# Reading an antibody interface with ribosome hibernation promoting factor

The starting design is an antibody Fv that sits across a helix and neighbouring loops of its target, ribosome hibernation promoting factor from Acidobacteriota. Every structure and binding effect described here comes from computation, not from measurement.

Target sequence: MKVIYTGRHVEVSDALRASAQEGLDKMQAYLDDIIDVHVIFSVEKFRHMAEITLKTRTADFVASAESPDMYQSLAQALDKLETQAHKHAGKRQTGLSVKVHEALATEREA

Starting design: VH: QVQLQESGPGLVKPSQTLSLTCSFSGFSLSEAGIGIGWIRQPSGKGLEWLAYIDGEDYKEYNPSLKSRLTISKDTSKNQVSLKITSVTAADTAVYFCARRHSPFFDYWGQGTLVTVSS VL: DIQMTQSTSSLSASVGDRVTITCRASQRIHSLLAWYQQKPGKAVKLLIYYASILQSGVPSRFSGSGSGTDYTLTISSLQQEDFATYFCQQSYSNSTTFGQGTKLEIK

This is the structural model for those sequences.
């Protein structure tokens, strides 16, 4: 997993990187191989934005959040991203094995 | 030095509006990431956050109390005010104002007791 | 609302003891947690922010740890002046909430 951090009018601290990495590592447990991740931190006056673009072999996910604090924004963006990932993983895990077995049994009898 | 001081009426009758003022010094609401929050503590109980305001007039309210709360500021006077409408005995508490250096409260006032009683 | 639970409401310890106070969030809060000290007659004091960072001017015997939903405040060698009530606070949500407090009694 390759992660790129970009700061726009803000320094990306080691603590911000560690917090983002921890959340991304947890998502790796139930996503296909994550190819690229881009984490953008932006500050405009009192508003802090975190945006995460996550690309996998099967799907792309984008989430962002804005608040008075960068760590709050990052945490919220990670949770939005995880919600998308859970929804995607749930669809994959409910595969068609029963339907495939029925189709194969029908072919053998014919 | 950062200082905050609450002032309030001491005693308020049920159904009236409680008005509180936070006077502060040693910092400005124009500083990035700085705001003022209000927190209350009923006797022998925990802390309950009420509201927050920053220098850009961004406001947040405790959602369980939002319909009764109004927070405002007067930047020229270094003051933040809180109003709580339709008070009951459940609003009896020590009321604190505190500086929020987002997302946490790094300096607090001493608190002011408000009693709601007939 | 995110509920913050401090399972111990009162704790007794002796000067020199190692003390641990716990705080549990009803959902994960990504280390967006602070610890506060409240002493009678004094302003509330911030001790620890972002779960583990020591506030300036706070003695090094205080430390914080934890992740996810479970967080701890540790006093490595209890001093007489540490008699107080300790609160945790989450700021993950825009509706910040506090634990109910743990009163530390020195004896």
């Amino acid at each position: 997993m390759k992660v790129i951090y970009t700061g726009r009018h803000v320094e990306v601290s080691d603590a911000l990187r560690a917090s983002a990495q921890e959340g991304l590592d947890k998502m790796q447990a139930y996503l296909d191989d994550i190819i690229d991740v881009h984490v953008i931190f932006s500050v405009e006056k009192f508003r802090h934005m975190a945006e995460i673009t996550l690309k996998t072999r099967t799907a792309d996910f984008v989430a962002s959040a804005e608040s008075p604090d960068m760590y709050q924004s990052l945490a919220q963006a990670l949770d939005k991203l995880e919600t998308q990932a859970h929804k995607h993983a749930g669809k994959r895990q409910t595969g068609l094995s029963v339907k495939v077995h029925e189709a194969l049994a029908t072919e053998r009898e014919a | 030095q950062v200082q905050l001081q609450e002032s309030g009426p001491g005693l308020v009758k049920p159904s009236q509006t409680l008005s509180l003022t936070c006077s502060f010094s040693g910092f400005s609401l124009s500083e990035a990431g700085i705001g003022i929050g209000w927190i209350r503590q009923p006797s022998g109980k925990g802390l309950e956050w009420l509201a927050y305001i920053d220098g850009e007039d961004y406001k947040e309210y405790n959602p369980s109390l939002k319909s009764r709360l109004t927070i405002s500021k007067d930047t020229s006077k270094n003051q933040v005010s809180l109003k709580i409408t339709s008070v009951t005995a459940a609003d009896t508490a020590v009321y604190f104002c505190a500086r929020r250096h987002s997302p946490f409260f790094d300096y607090w006032g001493q608190g002011t007791l408000v009693t709601v009683s007939s | 609302d995110i509920q913050m639970t401090q399972s111990t409401s009162s704790l007794s310890a002796s000067v020199g003891d190692r003390v641990t106070i716990t705080c549990r969030a009803s959902q994960r809060i990504h280390s967006l947690l602070a610890w506060y000290q409240q002493k009678p007659g004094k302003a509330v004091k911030l001790l620890i922010y972002y779960a583990s960072i020591l506030q300036s001017g706070v003695p090094s015997r205080f430390s914080g740890s934890g992740s996810g939903t479970d967080y701890t405040l540790t006093i490595s060698s209890l001093q007489q002046e540490d008699f107080a009530t300790y609160f945790c606070q989450q700021s993950y949500s825009n509706s910040t909430t506090f634990g109910q407090g743990t009163k530390l009694e020195i004896k």

The prefixes H: and L: mark the binder's heavy and light chains, and residues without a prefix belong to the target. Numbering is sequential along each chain.

The light chain covers the helix. L:Leu32 lies against Tyr71 and Gln72, L:His30 and L:Tyr92 hydrogen-bond to Asp79, and L:Arg28 forms salt bridges with Asp79 and Glu82. The heavy chain meets the loops at Lys45, Phe46, Pro68 and Asp69. Each variant is made from and compared with the baseline, the best design so far.

## 1. L:Y50N

L:Tyr50, in CDR-L2, hydrogen-bonds to Asp69 and rests against Tyr71. Will the target be bound less tightly after L:Y50N?

Yes, far less tightly, by prediction, and the baseline stands. The model cannot place this variant reliably. Asparagine is probably too short to serve both target residues.

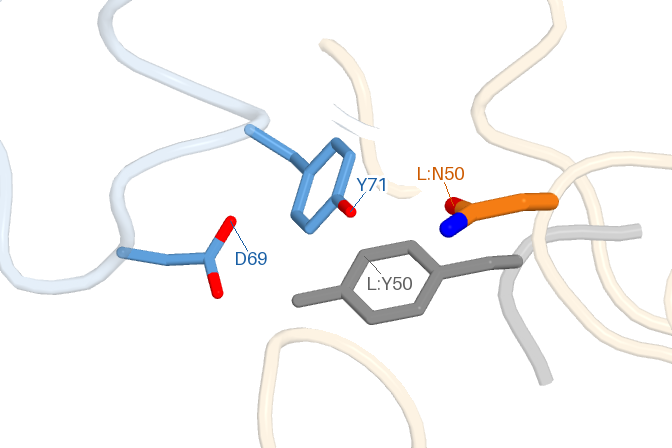
L:Y50N beside Asp69 and Tyr71, with the old side chain gray, the new one orange and target residues blue. The close-ups each come from a single predicted structure, whose polar contacts are dashed; only those that persist from model to model count as bonds in the text.

## 2. H:L29D + H:E56R

H:Leu29 in CDR-H1 grazes Phe46, while H:Glu56 in CDR-H2 lies against Lys45 and Phe46. Is the H:L29D + H:E56R variant a poorer binder than the baseline?

Yes, it is predicted to be much poorer and is dropped. No dependable pose emerges. Arginine may repel Lys45, or aspartate may unsettle CDR-H1, but the two effects cannot be separated.

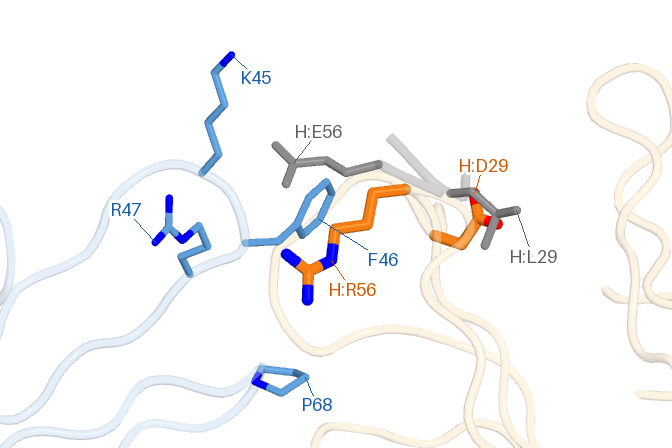
H:L29D + H:E56R with Lys45, Phe46, Arg47 and Pro68.

## 3. H:D54F

H:Asp54 in CDR-H2 touches Phe46. How does H:D54F stack up against the baseline?

Roughly level in computed binding, so aspartate stays. The ring reaches Phe46 and Pro68, and the pose shifts: H:Pro103 meets Gln72, while H:Glu56 leaves Lys45. The gains and losses may cancel.

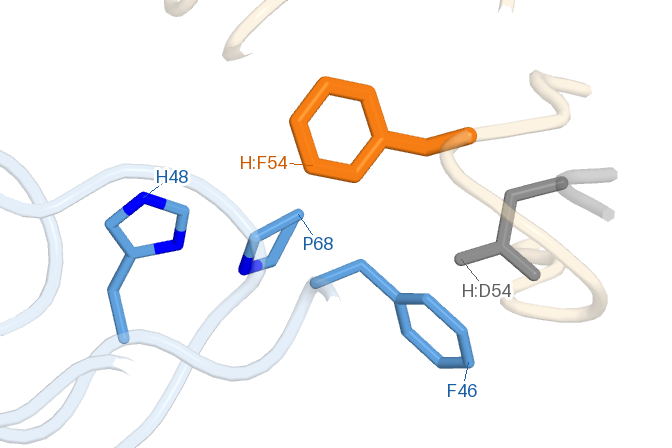
H:D54F with Phe46, His48 and Pro68.

## 4. H:Y58H

H:Tyr58, also in CDR-H2, leans on Pro68. Will the target be held less tightly after H:Y58H?

No, about equally tightly in the model, and the baseline is unchanged. Histidine makes no lasting target contact, which suggests that tyrosine's contact with Pro68 is worth little.

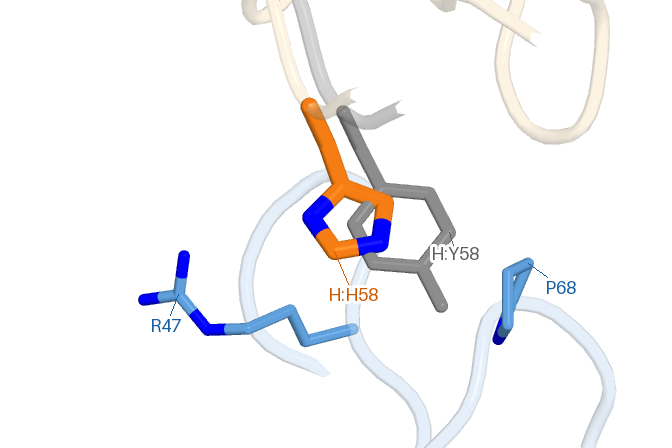
H:Y58H with Arg47 and Pro68.

## 5. H:G33N + H:E56D

H:Gly33 in CDR-H1 has no stable contact with the target, and H:Glu56 touches Lys45 and Phe46. Does H:G33N + H:E56D make a poorer binder?

No, a predicted equivalent, and it is not carried forward. H:Asn33 hydrogen-bonds to His48, and H:Asp56 keeps both contacts. The new bond may merely replace one to water.

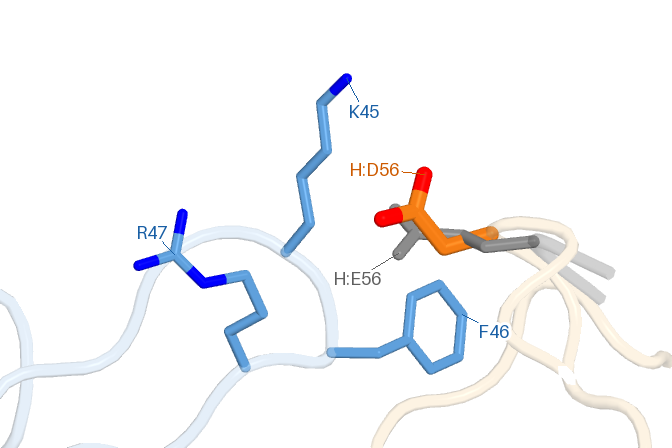
H:E56D with Lys45, Phe46 and Arg47.

## 6. H:P103K

H:Pro103 in CDR-H3 sits against Asp69. How does H:P103K compare with the baseline?

Far behind in predicted binding, so proline stays. Lysine might seem a natural partner for Asp69, but no convincing complex forms. The site may not accommodate a long, charged side chain.

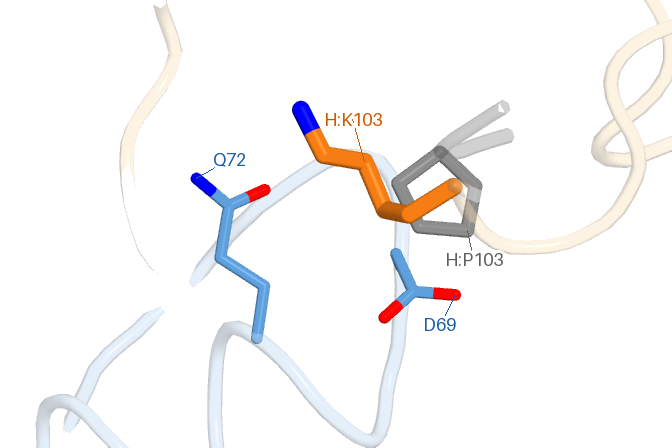
H:P103K with Asp69 and Gln72.

## 7. H:Y58F + L:Y92N

H:Tyr58 touches Pro68. L:Tyr92 in CDR-L3 covers Ala75, Gln76 and Asp79, hydrogen-bonding to Asp79 and, through backbone, to Gln72 and Gln76. Will the target be bound less tightly after H:Y58F + L:Y92N?

No, far more tightly, by prediction, and this becomes the baseline. H:Phe58 still touches Pro68. L:Asn92 gives up the ring's packing but keeps the bonds to Gln76 and Asp79.

Nearby, L:Gln27 gains a hydrogen bond to Asp79, L:His30 moves its packing from Asp79 to Leu78, and L:Arg28 meets Lys26 while losing its Asp79 salt bridge. The smaller residue may let CDR-L1 settle differently, though this variant alone cannot divide the credit.

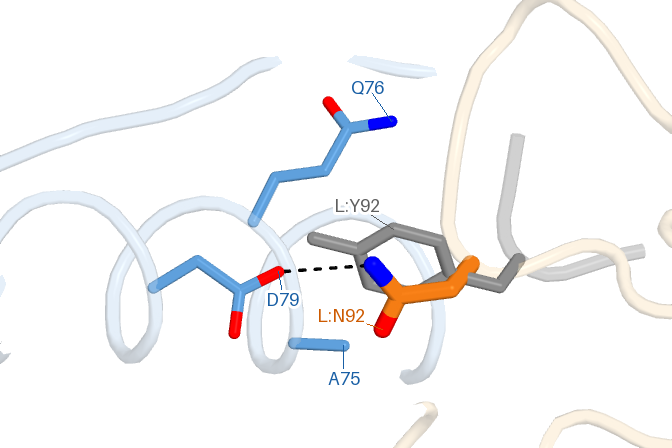
L:Y92N with Ala75, Gln76 and Asp79.

## 8. L:N92Y

L:Asn92 bonds to Gln76 and Asp79, and L:N92Y restores tyrosine while keeping H:Phe58. Is this a poorer binder than the baseline?

Yes, it is predicted to be poorer, so asparagine stays. Tyrosine recovers its old contacts, CDR-L1 reverts to its earlier ones, and H:Asp54 meets Phe46. This isolates a benefit from L:Asn92, perhaps the room it leaves its neighbours. The loss is smaller than the previous gain, so H:Phe58 may also contribute.

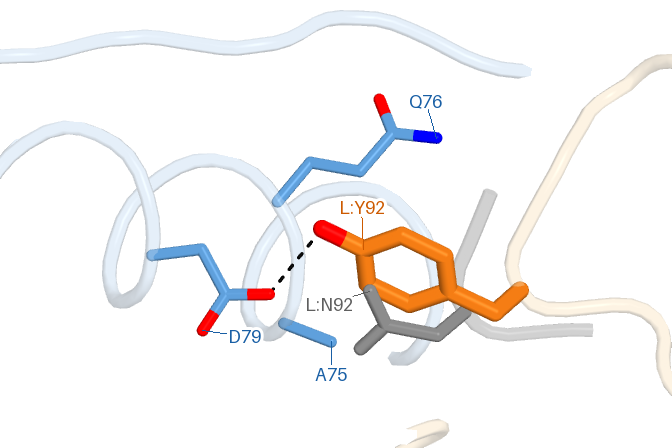
L:N92Y with Ala75, Gln76 and Asp79.

## 9. H:P103I

H:Pro103 rests on Asp69. How does H:P103I stack up against the baseline?

Ahead in computed binding, and it becomes the new baseline. Isoleucine touches both Asp69 and Gln72, and H:Ser102 trades its Pro68 contact for a hydrogen bond to Asp69. H:Glu56 leaves Lys45, and L:Gln27 loses its bond to Asp79. A branched aliphatic side chain seems to fill this space well, and removing proline may free the loop to reposition the serine.

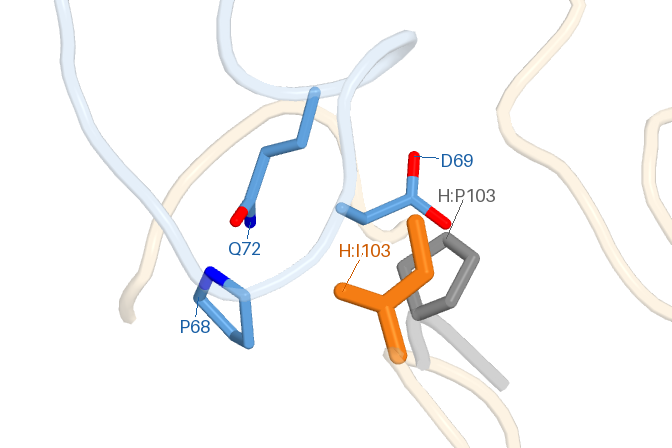
H:P103I with Pro68, Asp69 and Gln72.

## 10. H:I103Y + L:N92Y

H:Ile103 touches Asp69 and Gln72, while L:Asn92 bonds to Gln76 and Asp79. Will the target be held less tightly after H:I103Y + L:N92Y?

Yes, far less tightly in the model, and the pair is discarded. Its placement is uncertain. L:Tyr92 is already disfavored on its own, and a ring in CDR-H3 may add crowding.

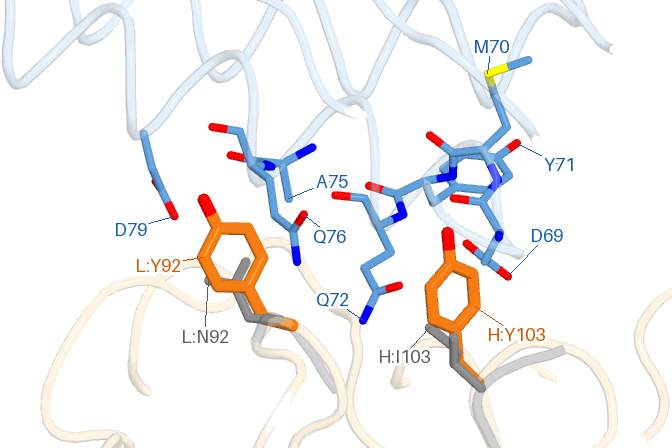
H:I103Y + L:N92Y laid onto the earlier design's pose, with Asp69, Gln72, Gln76 and Asp79.

## 11. L:L32V

L:Leu32 in CDR-L1 nestles against Tyr71 and Gln72. Is the L:L32V variant a poorer binder?

Yes, much poorer by prediction, so leucine stays. Valine only brushes Tyr71 and Ala75. It is also hydrophobic, but being one carbon shorter, it apparently cannot sit snugly on the helix.

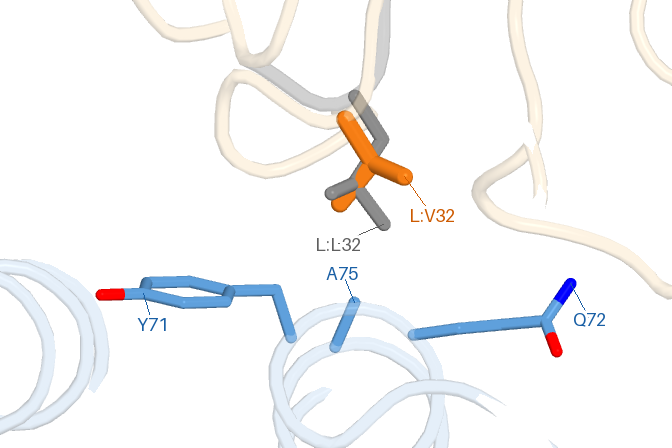
L:L32V with Tyr71, Gln72 and Ala75.

## 12. H:A32T + H:R100S

H:Ala32 in CDR-H1 touches Phe46, and H:Arg100 in CDR-H3 skims Pro68. Where does H:A32T + H:R100S stand against the baseline?

Roughly level in predicted binding, and it is not adopted. Threonine keeps the Phe46 contact, H:Asp54 also meets that ring, and serine has no consistent target partner. Neither original side chain appears essential.

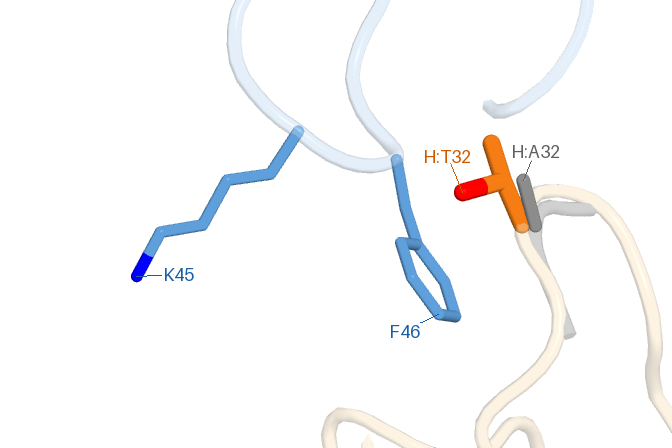
H:A32T with Lys45 and Phe46.

## 13. L:L32F + L:S91T

L:Leu32 contacts Tyr71 and Gln72, and L:Ser91 in CDR-L3 has a backbone hydrogen bond to Gln72. Will the target be bound less tightly after L:L32F + L:S91T?

Yes, binding is expected to be far weaker, and the baseline holds. The model finds no reliable arrangement. Added bulk near Gln72 is a plausible cause, but either mutation could be responsible.

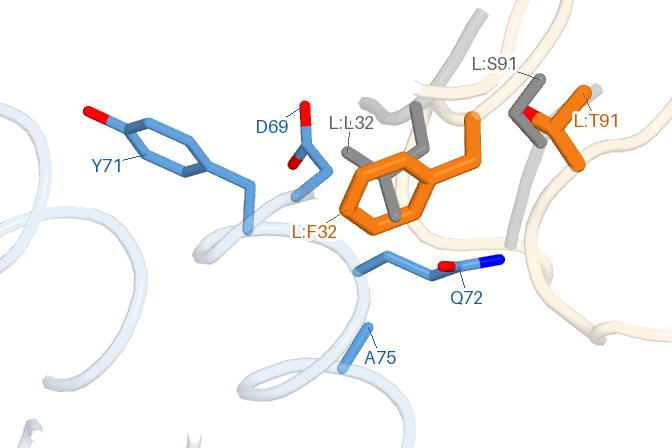
L:L32F + L:S91T with Asp69, Tyr71, Gln72 and Ala75.

## 14. L:H30I

L:His30 in CDR-L1 lies over Ala75 and Leu78 and hydrogen-bonds to Asp79. Does L:H30I make a poorer binder?

Yes, a far poorer one by prediction, so histidine stays. There is no trustworthy pose to inspect. Isoleucine's side chain cannot hydrogen-bond, so it probably leaves Asp79 short of a partner.

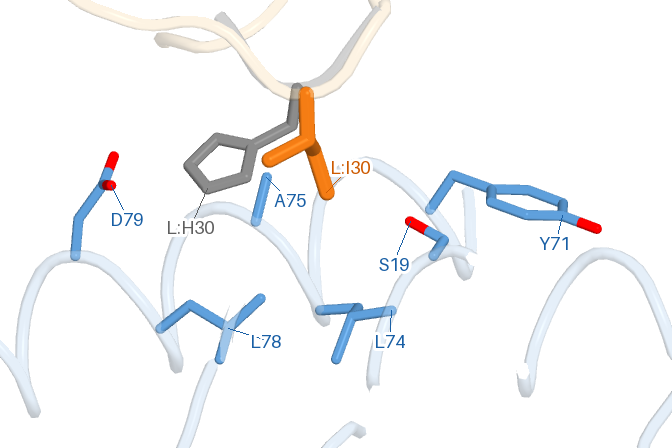
L:H30I laid onto the earlier design's pose, with Tyr71, Ala75, Leu78 and Asp79.

## 15. L:H30Y + L:Y50M

L:His30 bonds to Asp79 beside Ala75 and Leu78, while L:Tyr50 bonds to Asp69 and lies against it and Tyr71. How does L:H30Y + L:Y50M stack up?

Far behind the baseline in computed binding, and it is dropped. L:Tyr30 still covers Ala75 and Leu78, and L:Met50 still touches Tyr71, but both hydrogen bonds vanish. Packing alone seems insufficient, though each mutation's share is unknown.

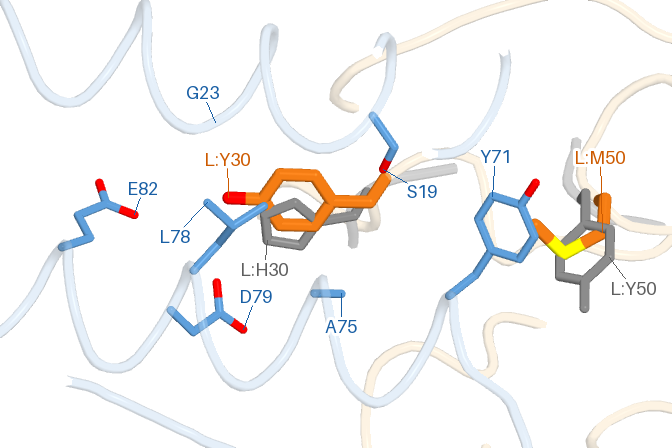
L:H30Y + L:Y50M with Tyr71, Ala75, Leu78 and Asp79.

## 16. H:G33F + H:S102A

H:Gly33 now grazes Phe46, and H:Ser102 in CDR-H3 hydrogen-bonds to Asp69. Will the target be held less tightly after H:G33F + H:S102A?

Yes, less tightly in the model, so neither mutation is kept. Phenylalanine reaches Phe46, His48 and Pro68, while alanine touches Asp69 without bonding. The lost bond may outweigh the added packing, or the ring itself may fit awkwardly.

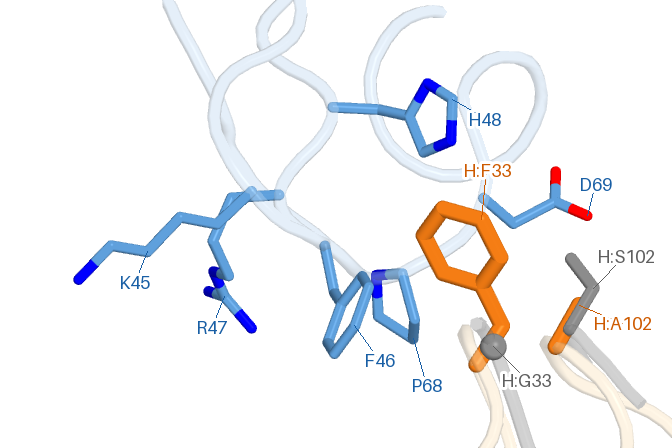
H:G33F + H:S102A with Phe46, His48, Pro68 and Asp69.

## 17. H:I103H

H:Ile103 sits against Asp69 and Gln72. Is the H:I103H variant a poorer binder than the baseline?

Yes, it is predicted to be much poorer, and isoleucine stays. As with the variants carrying lysine or tyrosine here, no well-defined complex results. The position seems to prefer a compact, nonpolar side chain despite its polar neighbours.

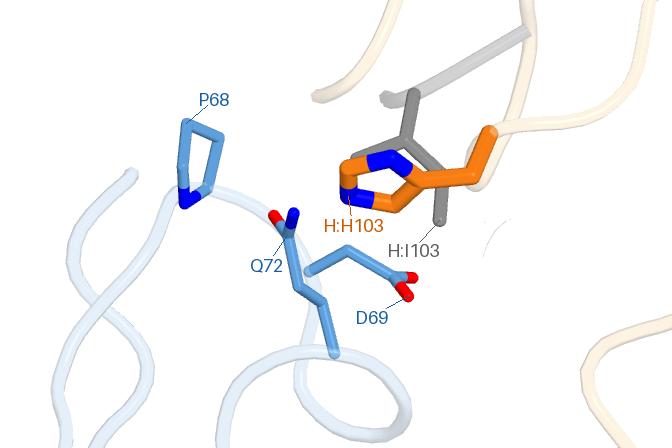
H:I103H with Pro68, Asp69 and Gln72.

## 18. L:N92H + L:N94D

In CDR-L3, L:Asn92 bonds to Gln76 and Asp79, and L:Asn94 bonds to Gln76. How does L:N92H + L:N94D compare with the baseline?

Roughly level in predicted binding, so the baseline stands. All those hydrogen bonds survive. Histidine adds a backbone bond to Gln72 and contact with Ala75 and Gln76, while L:His30 loses Leu78. The exchange appears to be even.

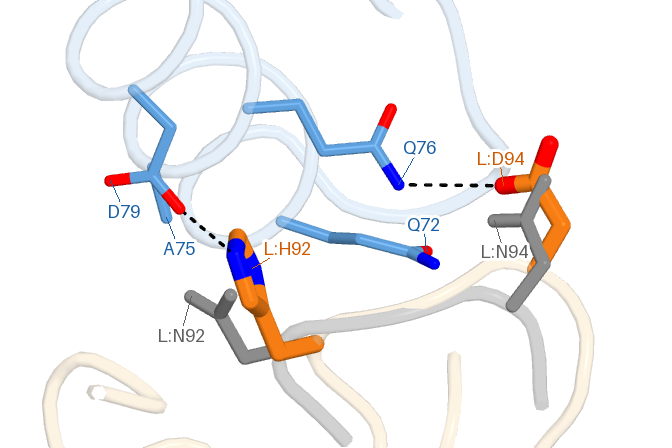
L:N92H + L:N94D with Gln72, Ala75, Gln76 and Asp79.

## What the target asks of a binder

The best design overall is variant 9, which carries H:Y58F + H:P103I + L:Y92N. It is predicted to bind far better than the start, with moderate confidence in the modelled interface.

Final design: VH: QVQLQESGPGLVKPSQTLSLTCSFSGFSLSEAGIGIGWIRQPSGKGLEWLAYIDGEDFKEYNPSLKSRLTISKDTSKNQVSLKITSVTAADTAVYFCARRHSIFFDYWGQGTLVTVSS VL: DIQMTQSTSSLSASVGDRVTITCRASQRIHSLLAWYQQKPGKAVKLLIYYASILQSGVPSRFSGSGSGTDYTLTISSLQQEDFATYFCQQSNSNSTTFGQGTKLEIK

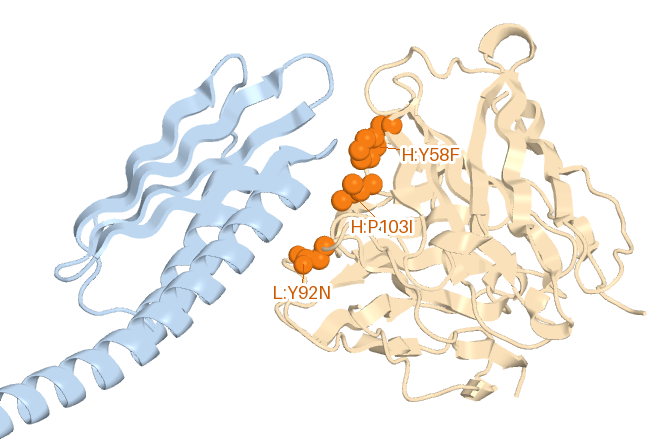
The whole final complex, with the target pale blue, the binder pale orange and the side chains that differ from the start as orange spheres.

The predictions favor hydrogen-bond donors for the target's Asp69 and Asp79. L:Tyr50 and H:Ser102 serve the first, and L:His30 and L:Asn92 the second, though the serine's role is inferred from a paired mutation. At L:92, asparagine is preferred to tyrosine, and histidine is tolerated alongside L:N94D.

Around Tyr71 and Gln72, they favor aliphatic side chains of a fitting size: leucine at L:32 and isoleucine at H:103. The heavy-chain edge facing Phe46 and Pro68 accepts several substitutions, but extra contacts there bring no evident predicted gain.

The predictions argue against shortening L:Leu32, adding bulk at L:32 and L:91 together, combining H:L29D + H:E56R, or placing a charged or aromatic residue at H:103. They also disfavor giving up the hydrogen bonds to Asp69 and Asp79, even when the surrounding packing survives.